# Tuning a nanobody against a Prevotella winged helix-turn-helix domain

The target is a winged helix-turn-helix domain from Prevotella: MVEKKNVTKTTTKRTATKKACVKKAPVKVDLSSENVGFKAGDVYNALVAENRGLAVSEIAKTANISIEEAYLGIGWLLKEGKINSEDEKLVLA

The starting binder is a 114-residue nanobody: QVQLVETGGGLVQPGGSLRLSCTASGFTISDYMMTWYRQAPGKQRELVAVISRSGGSTNYTDSVRGRFTISRDNTKNMVYLQMNSLKPEDTAVYYCNVWFGSSWGQGTQVTVSS

Predicted structure:
């Protein structure tokens, strides 16, 4: 019995025509309470650093976390009364 | 009823080290994520380090990552902050707390100066 494996030669292919439109895939986020607590800390410090109301996208960029992670931290901080929502921005309470 | 007592601060030269201690009473820290905050004059209090209930996971603000290490001893109801390679910008009053706590101790002053 002889098994023949397909040998695929790696061919260098240079095609740079993609990137016209990037669809967002869901981001997998660690939902453990510890990680969510860490992300709440990251959100809190972003608001302290900028010392003004921030939109969610600004928080994510400042904290260097994903939008999804920012929402988790924001929810945590809202529940704890550490921030408030004003005109689609988050402010320190 | 809840009390947090921070100790171990002091005056230290740049590049030096300090170890802060936090003694908690009135509750059992093993049920909580614990944090260190700091507040420099004229600035808002910022979160410095956080540690999971078991101590298995930690996180830090970027300015201290690699220099500070948070740890805990749940059997003694204590939290620690080992601070190495200290810089003048680390000068602040340091506080420990539970992540969601509203009760604050007096803090411990850390001054990094020549």
């Amino acid at each position: 019995m002889v098994e023949k494996k397909n040998v695929t030669k790696t061919t260098t292919k240079r095609t740079a025509t993609k990137k016209a439109c990037v669809k967002k895939a869901p981001v997998k986020v660690d939902l453990s309470s510890e990680n969510v607590g860490f992300k709440a800390g990251d959100v809190y410090n972003a608001l302290v650093a900028e010392n003004r109301g921030l939109a969610v996208s600004e928080i994510a960029k400042t904290a260097n976390i994903s939008i999804e992670e920012a929402y988790l931290g924001i929810g945590w901080l809202l529940k704890e009364g550490k921030i408030n929502s004003e005109d689609e921005k988050l402010v320190l309470a | 009823q809840v009390q947090l007592v921070e100790t171990g601060g002091g005056l230290v030269q740049p590049g030096g080290s300090l170890r802060l201690s936090c003694t908690a009473s009135g509750f059992t820290i093993s049920d909580y994520m614990m944090t260190w905050y700091r507040q420099a004059p004229g600035k808002q209090r910022e979160l410095v380090a956080v540690i999971s209930r078991s101590g298995g996971s930690t996180n830090y603000t970027d300015s201290v990552r690699g220099r500070f290490t948070i740890s805990r001893d749940n059997t003694k109801n204590m939290v620690y902050l080992q601070m190495n390679s200290l810089k003048p910008e680390d000068t602040a009053v340091y506080y420990c707390n539970v992540w969601f706590g509203s009760s604050w101790g007096q803090g411990t002053q850390v001054t990094v100066s020549s």

The site is a largely helical face of the target, including Glu34, Gly37, Phe38 and Trp76. The nanobody meets it with its three CDR loops and part of its framework. Residues are numbered sequentially, without an antibody numbering scheme.

All structures and outcomes here come from computation, not experiment. Each design is made from, and compared with, the best one so far, called the baseline.

## 1. Thr58→Ile

The binder's Thr58, in CDR2, only grazes the target's Phe38. Does Thr58→Ile damage predicted binding?

It does; binding is expected to suffer, and the complex has no reliable pose. Isoleucine replaces a hydroxyl with hydrocarbon, but so faint a contact does not explain the loss.

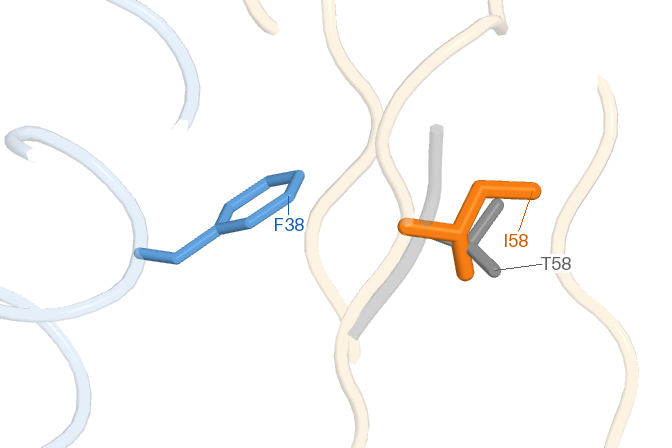
Thr58→Ile near Phe38, overlaid on the earlier pose, with the old side chain gray, the new one orange and target residues blue. Here and below, any dashes link polar atoms that lie close in one sampled model; a bond that most other predictions lack is treated as absent in the text.

## 2. Ser57→Thr and Phe100→Leu

Ser57 in CDR2 rests on the target's Phe38, and Phe100 in CDR3 lies against its Trp76 and Glu80. Is the binder improved by Ser57→Thr with Phe100→Leu?

It appears not; predicted binding worsens and the pose becomes uncertain. Leucine may cover less surface than the ring, but either substitution could be responsible.

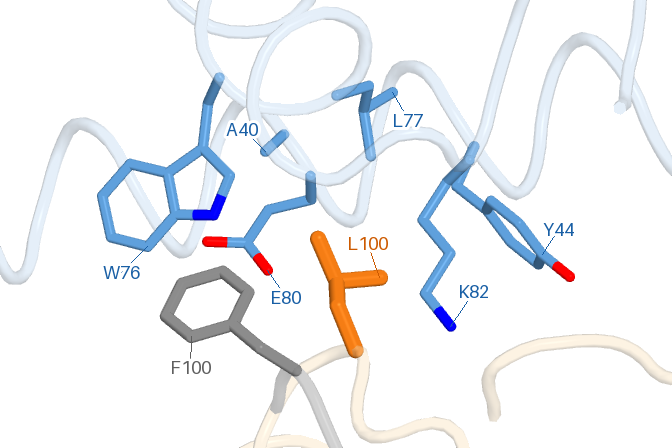
Phe100→Leu among the target's Tyr44, Trp76, Leu77 and Glu80.

## 3. Trp99→Leu

Trp99 in CDR3 hydrogen-bonds to the backbone of the target's Gly37 and presses against Gly37, Ala40, Gly41 and Trp76. Would Trp99→Leu be a step backward?

No, it is a large predicted step forward, and this design becomes the baseline. Leu99 keeps only the packing with Gly37 and Trp76. Elsewhere, the binder's Arg45 gains a backbone hydrogen bond to the target's Tyr44, and its Ser102 gains a hydrogen bond to Lys82. The smaller side chain probably lets the nanobody settle better against the helix.

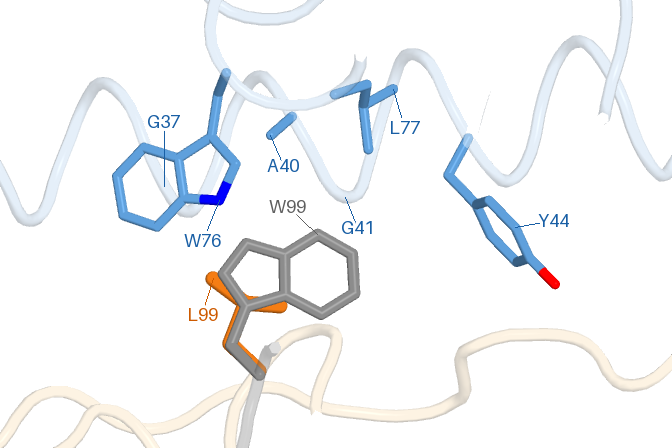
Trp99→Leu beside the target's Gly37, Ala40, Gly41 and Trp76.

## 4. Val50→Ile and Ser102→Asp

Val50 in CDR2 touches the target's Phe38, while Ser102 in CDR3 hydrogen-bonds to its Lys82. Should we expect Val50→Ile with Ser102→Asp to keep, gain or lose binding?

The design is likely to gain binding, and both substitutions join Leu99 in the baseline. Ile50 still meets Phe38, now with an extra carbon, and Asp102 forms a salt bridge with Lys82. Either snugger packing or charge pairing could account for the gain.

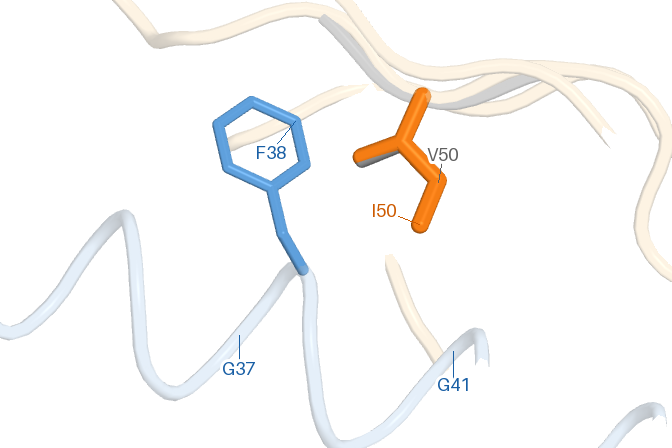
Val50→Ile beside the target's Gly37, Phe38 and Gly41.

## 5. Ile50→Phe and Arg53→Asn

Ile50 sits against the target's Phe38. Arg53, also in CDR2, holds the target's Glu34 through packing, a salt bridge and a backbone hydrogen bond. Do Ile50→Phe and Arg53→Asn make a poorer binder?

Yes, a far poorer one by prediction. Phe50 reaches both Phe38 and Gly41, while Asn53 makes no lasting contact. The binder's Ser52 settles against Glu34, but its Asn59 loses a hydrogen bond to Asp42. Crowding by the ring, the missing salt bridge, or both may be responsible.

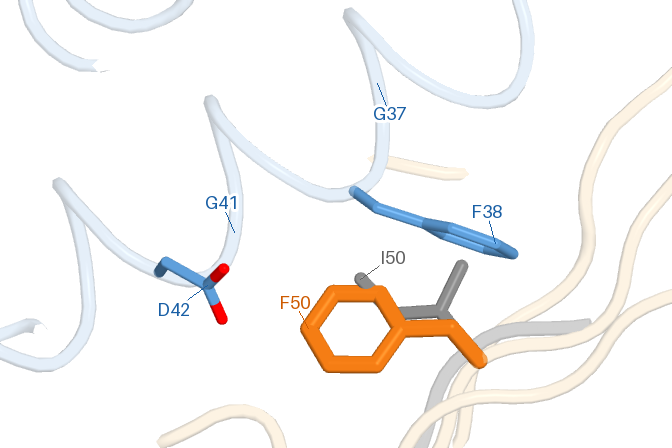
Ile50→Phe beside the target's Gly37, Phe38, Gly41 and Asp42.

## 6. Gly101→Asn

Gly101 in CDR3 just brushes the target's Lys82. Does Gly101→Asn harm modelled binding?

It does, severely, leaving no dependable pose. Glycine allows backbone angles that other residues resist, so the loop may need it to position Phe100 and Asp102.

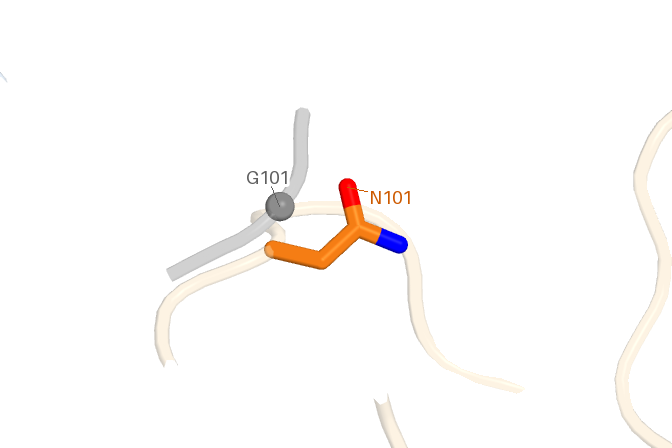
Gly101→Asn, with no target residue close enough to draw.

## 7. Ile51→Asn and Gly101→Tyr

Ile51 in CDR2 has no consistent target contact, and Gly101 only skims the target's Lys82. Is the binder improved by Ile51→Asn with Gly101→Tyr?

It appears not; predicted binding falls sharply and the pose is unresolved. Replacing glycine may again distort CDR3. However, this isoleucine usually faces a nanobody's core, where polar asparagine could also be disruptive.

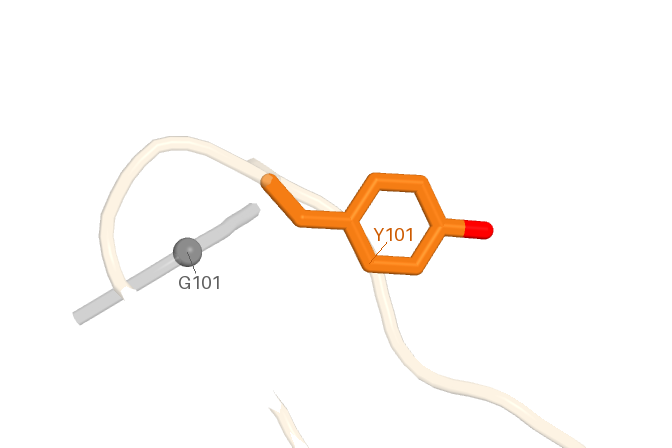
Gly101→Tyr overlaid on the earlier pose, with no target residue close enough to draw.

## 8. Arg53→Lys and Phe100→Trp

Arg53 pairs with the target's Glu34. In the current baseline, Phe100 nestles among the target's Ala40, Tyr44, Trp76, Leu77 and Lys82. Would Arg53→Lys with Phe100→Trp set the binder back?

Yes, predicted binding worsens greatly, and no convincing pose emerges. Lysine keeps the charge and tryptophan stays aromatic, yet both change shape. The larger ring may not fit its pocket, though the design cannot separate the two effects.

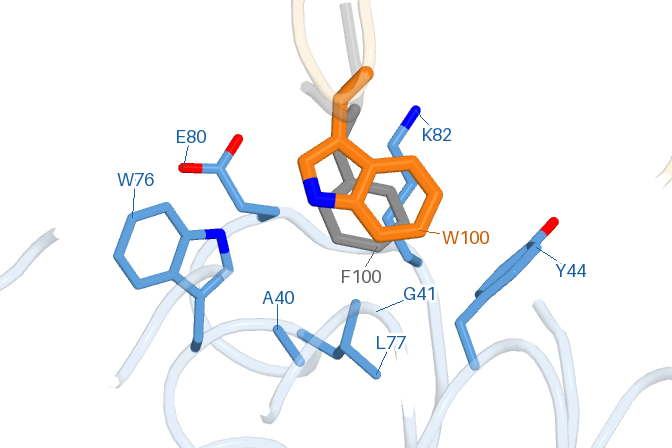
Phe100→Trp among the target's Ala40, Tyr44, Trp76, Leu77 and Lys82.

## 9. Ser57→Asp and Leu99→Arg

Ser57 contacts the target's Phe38, and Leu99 contacts its Gly37 and Trp76. Is the design with Ser57→Asp and Leu99→Arg expected to keep, gain or lose binding?

It is likely to lose a great deal. Asp57 stays on Phe38, while Arg99 keeps Trp76, leaves Gly37 and forms a salt bridge with Glu80. The binder's Met33 and Tyr37 gain packing on Trp76 and Tyr44 respectively, but its Phe100 leaves Tyr44 and its Gln44 loses a hydrogen bond to Asn51. Together, the new charges seem to shift the binder into a poorer fit.

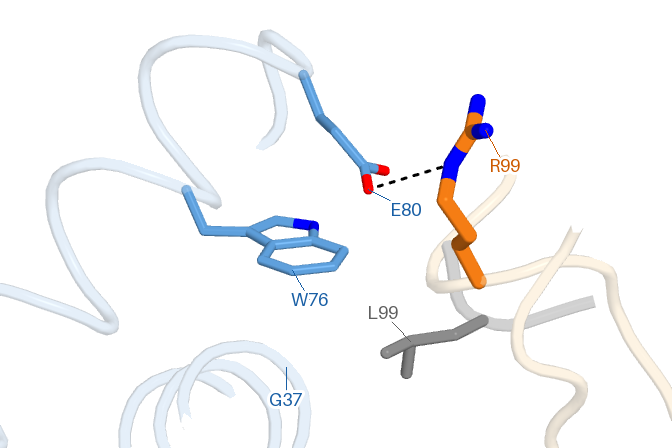
Leu99→Arg near the target's Gly37, Trp76 and Glu80.

## 10. Thr58→Tyr

Thr58 still sits at the fringe of the target's Phe38. Does Thr58→Tyr make a poorer binder than the baseline?

No, it is predicted to be about equivalent, and the baseline stays. Tyr58 also only grazes Phe38, and the binder's Asn59 loses its hydrogen bond to Asp42. Since a large ring is tolerated here, bulk is an unlikely explanation for isoleucine's result on the starting binder.

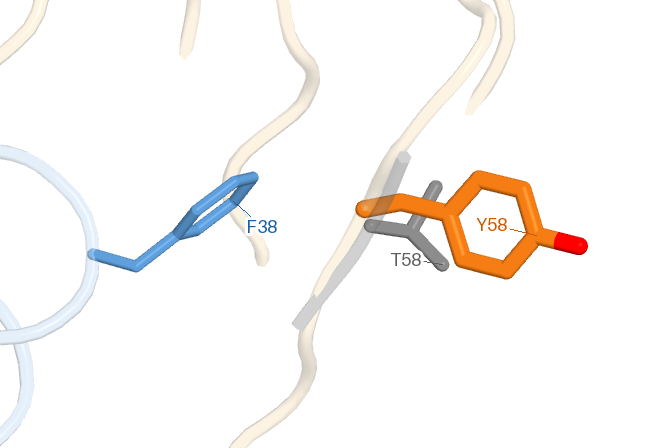
Thr58→Tyr near the target's Phe38.

## 11. Asn59→Lys

Asn59 in CDR2 leans on the target's Phe38 and hydrogen-bonds to its Asp42. Does Asn59→Lys damage binding?

It doesn't; predicted binding is stable, and the baseline is unchanged. Lys59 keeps Phe38 and forms a salt bridge with Asp42, while the binder's Ser52 moves against Glu34. The new positive charge also lies near the target's Lys39, so attraction and repulsion may cancel.

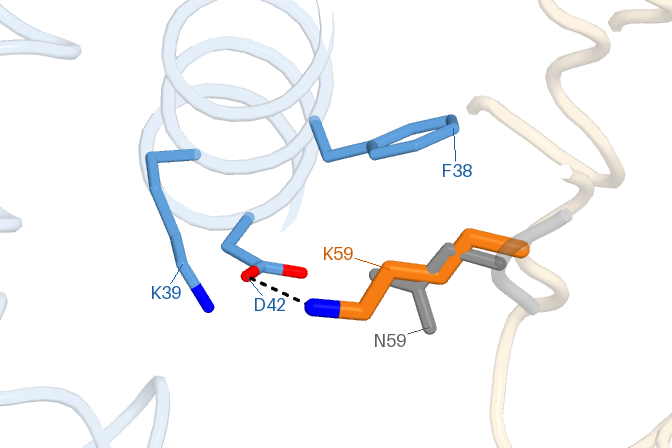
Asn59→Lys near the target's Phe38, Lys39 and Asp42.

## 12. Ser52→Asp

Ser52 in CDR2 lightly touches the target's Glu34 and Phe38. Is the binder improved by Ser52→Asp?

It appears not; predicted binding worsens. Asp52 presses against Glu34, and the binder's Arg53 loses its backbone hydrogen bond to that residue. Placing one acid beside another probably unsettles this edge of the interface.

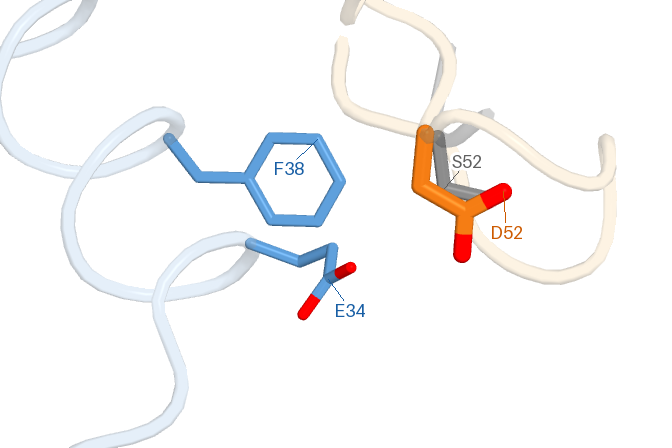
Ser52→Asp beside the target's Glu34 and Phe38.

## 13. Arg53→Asn and Asn59→Gln

Arg53 makes its salt bridge with the target's Glu34, and Asn59 contacts its Phe38 and Asp42. Would Arg53→Asn with Asn59→Gln be a step backward?

No, the prediction is more like standing still, so the baseline remains. Asn53 hardly reaches Glu34, although the binder's Ser52 now lies against it. Gln59 keeps both old contacts and adds a hydrogen bond to Phe38's backbone, which may compensate. The salt bridge therefore seems dispensable in this setting, casting more suspicion on Phe50 in design 5.

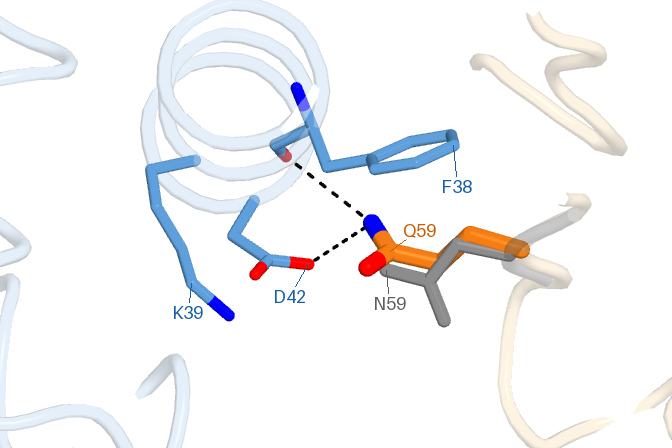
Asn59→Gln near the target's Phe38, Lys39 and Asp42.

## 14. Ser52→Asp and Gly101→Ser

Ser52 makes faint contact with the target's Glu34 and Phe38, as Gly101 does with its Lys82. Should Ser52→Asp with Gly101→Ser be expected to keep, gain or lose binding?

The pair is likely to lose binding heavily. Asp52 again meets Glu34 and costs the binder's Arg53 its backbone hydrogen bond, while Ser101 only brushes Lys82. The drop exceeds that of Asp52 alone, suggesting that even a small side chain at 101 is costly.

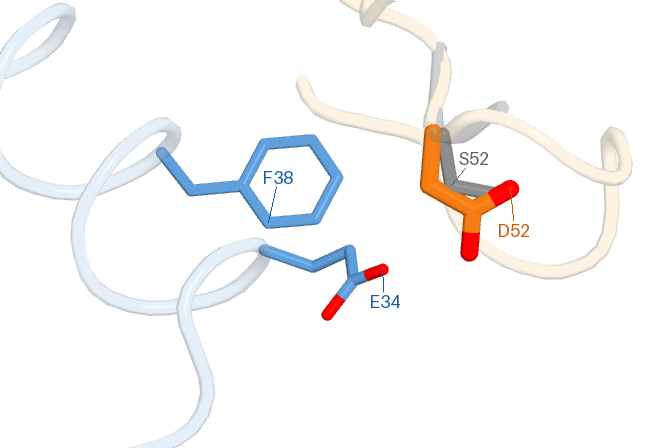
Ser52→Asp, as modelled in this design, beside the target's Glu34 and Phe38.

## 15. Arg53→Thr and Phe100→Tyr

Arg53 engages the target's Glu34, and Phe100 fills the pocket around its Tyr44, Trp76 and Leu77. Do Arg53→Thr and Phe100→Tyr make a poorer binder?

Yes, a much poorer one in the model, with no trustworthy pose. Because Arg53 was replaceable in design 13, tyrosine's hydroxyl in a largely nonpolar pocket is the likelier cause, though neither substitution is tested alone.

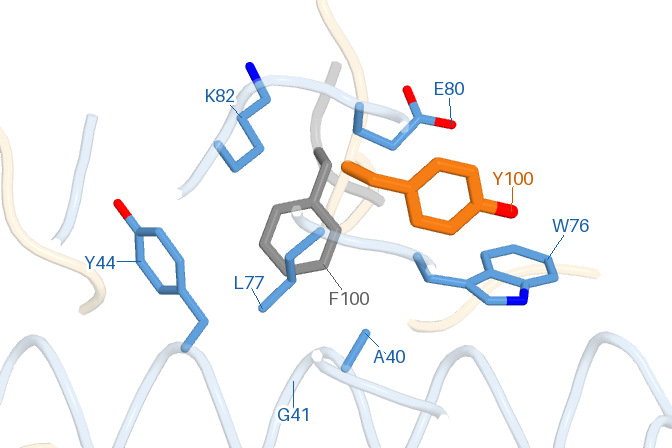
Phe100→Tyr among the target's Ala40, Tyr44, Trp76, Leu77 and Lys82.

## 16. Gly101→Leu

Gly101 offers only its glancing contact with the target's Lys82. Does Gly101→Leu damage predicted binding?

It does; the expected loss is large and the pose is uncertain. Polar and nonpolar replacements fare alike, which points to a need for glycine's backbone freedom.

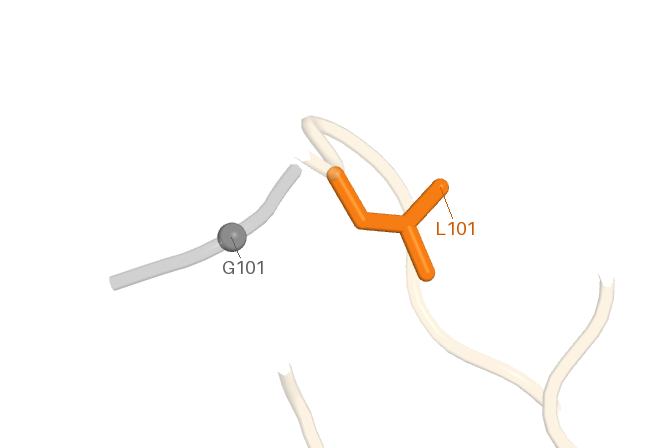
Gly101→Leu overlaid on the earlier pose, with no target residue close enough to draw.

## 17. Asn59→Tyr and Phe100→Gly

Asn59 touches the target's Phe38 and Asp42, while Phe100 occupies the pocket beside its Trp76. Is the binder improved by Asn59→Tyr with Phe100→Gly?

It appears not; predicted binding drops steeply, without a credible pose. Glycine would leave the pocket empty, although tyrosine at 59 may contribute too.

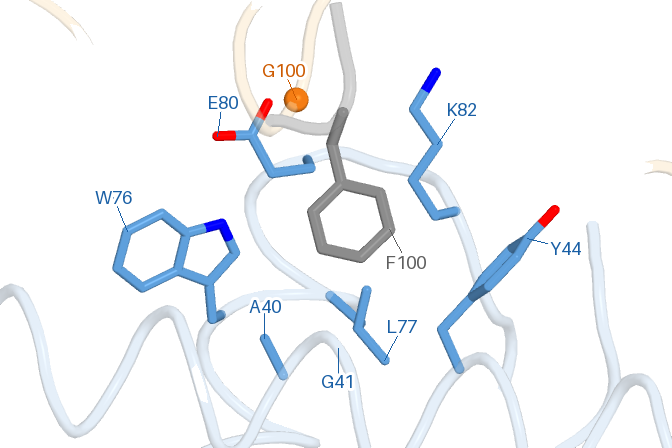
Phe100→Gly overlaid on the earlier pose, among the target's Ala40, Tyr44, Trp76 and Leu77.

## What the target favors

The best binder is design 4, carrying Val50→Ile, Trp99→Leu and Ser102→Asp: QVQLVETGGGLVQPGGSLRLSCTASGFTISDYMMTWYRQAPGKQRELVAIISRSGGSTNYTDSVRGRFTISRDNTKNMVYLQMNSLKPEDTAVYYCNVLFGDSWGQGTQVTVSS

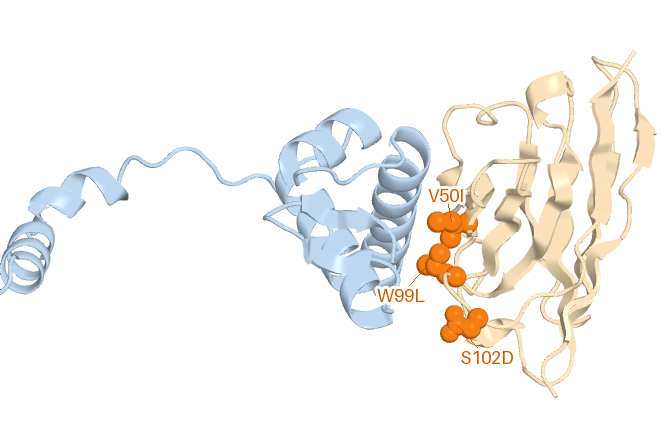
The final complex, with the target pale blue, the binder pale orange and the side chains that differ from the start as orange spheres.

Its interface is confidently modelled, and it is predicted to bind far better than the starting nanobody.

In CDR3, the predictions favor a medium-sized nonpolar leucine at 99 against the target's Gly37 and Trp76, the clearest single gain. They favor phenylalanine at 100, in the pocket formed by Ala40, Tyr44, Trp76, Leu77 and Lys82, and glycine at 101. Aspartate at 102 pairs with Lys82, though its benefit cannot be separated from that of Ile50.

The target's Phe38 is covered by the binder's Met33, Ile50, Ser57 and Asn59. An aliphatic side chain suits 50, while 59 accepts several polar residues that reach Asp42. The binder's Arg53 complements Glu34 but appears replaceable alongside Gln59. Framework residues Gln44, Arg45 and Leu47 add hydrogen bonds to the target's Asn51, Tyr44 and Asn45 respectively.

The predictions argue against an acid at 52, any of the side chains tried at 101, a return to tryptophan at 99 and, on the starting binder, isoleucine at 58. Less certainly, because these changes came in pairs, they also discourage a ring at 50, arginine at 99 and replacing Phe100.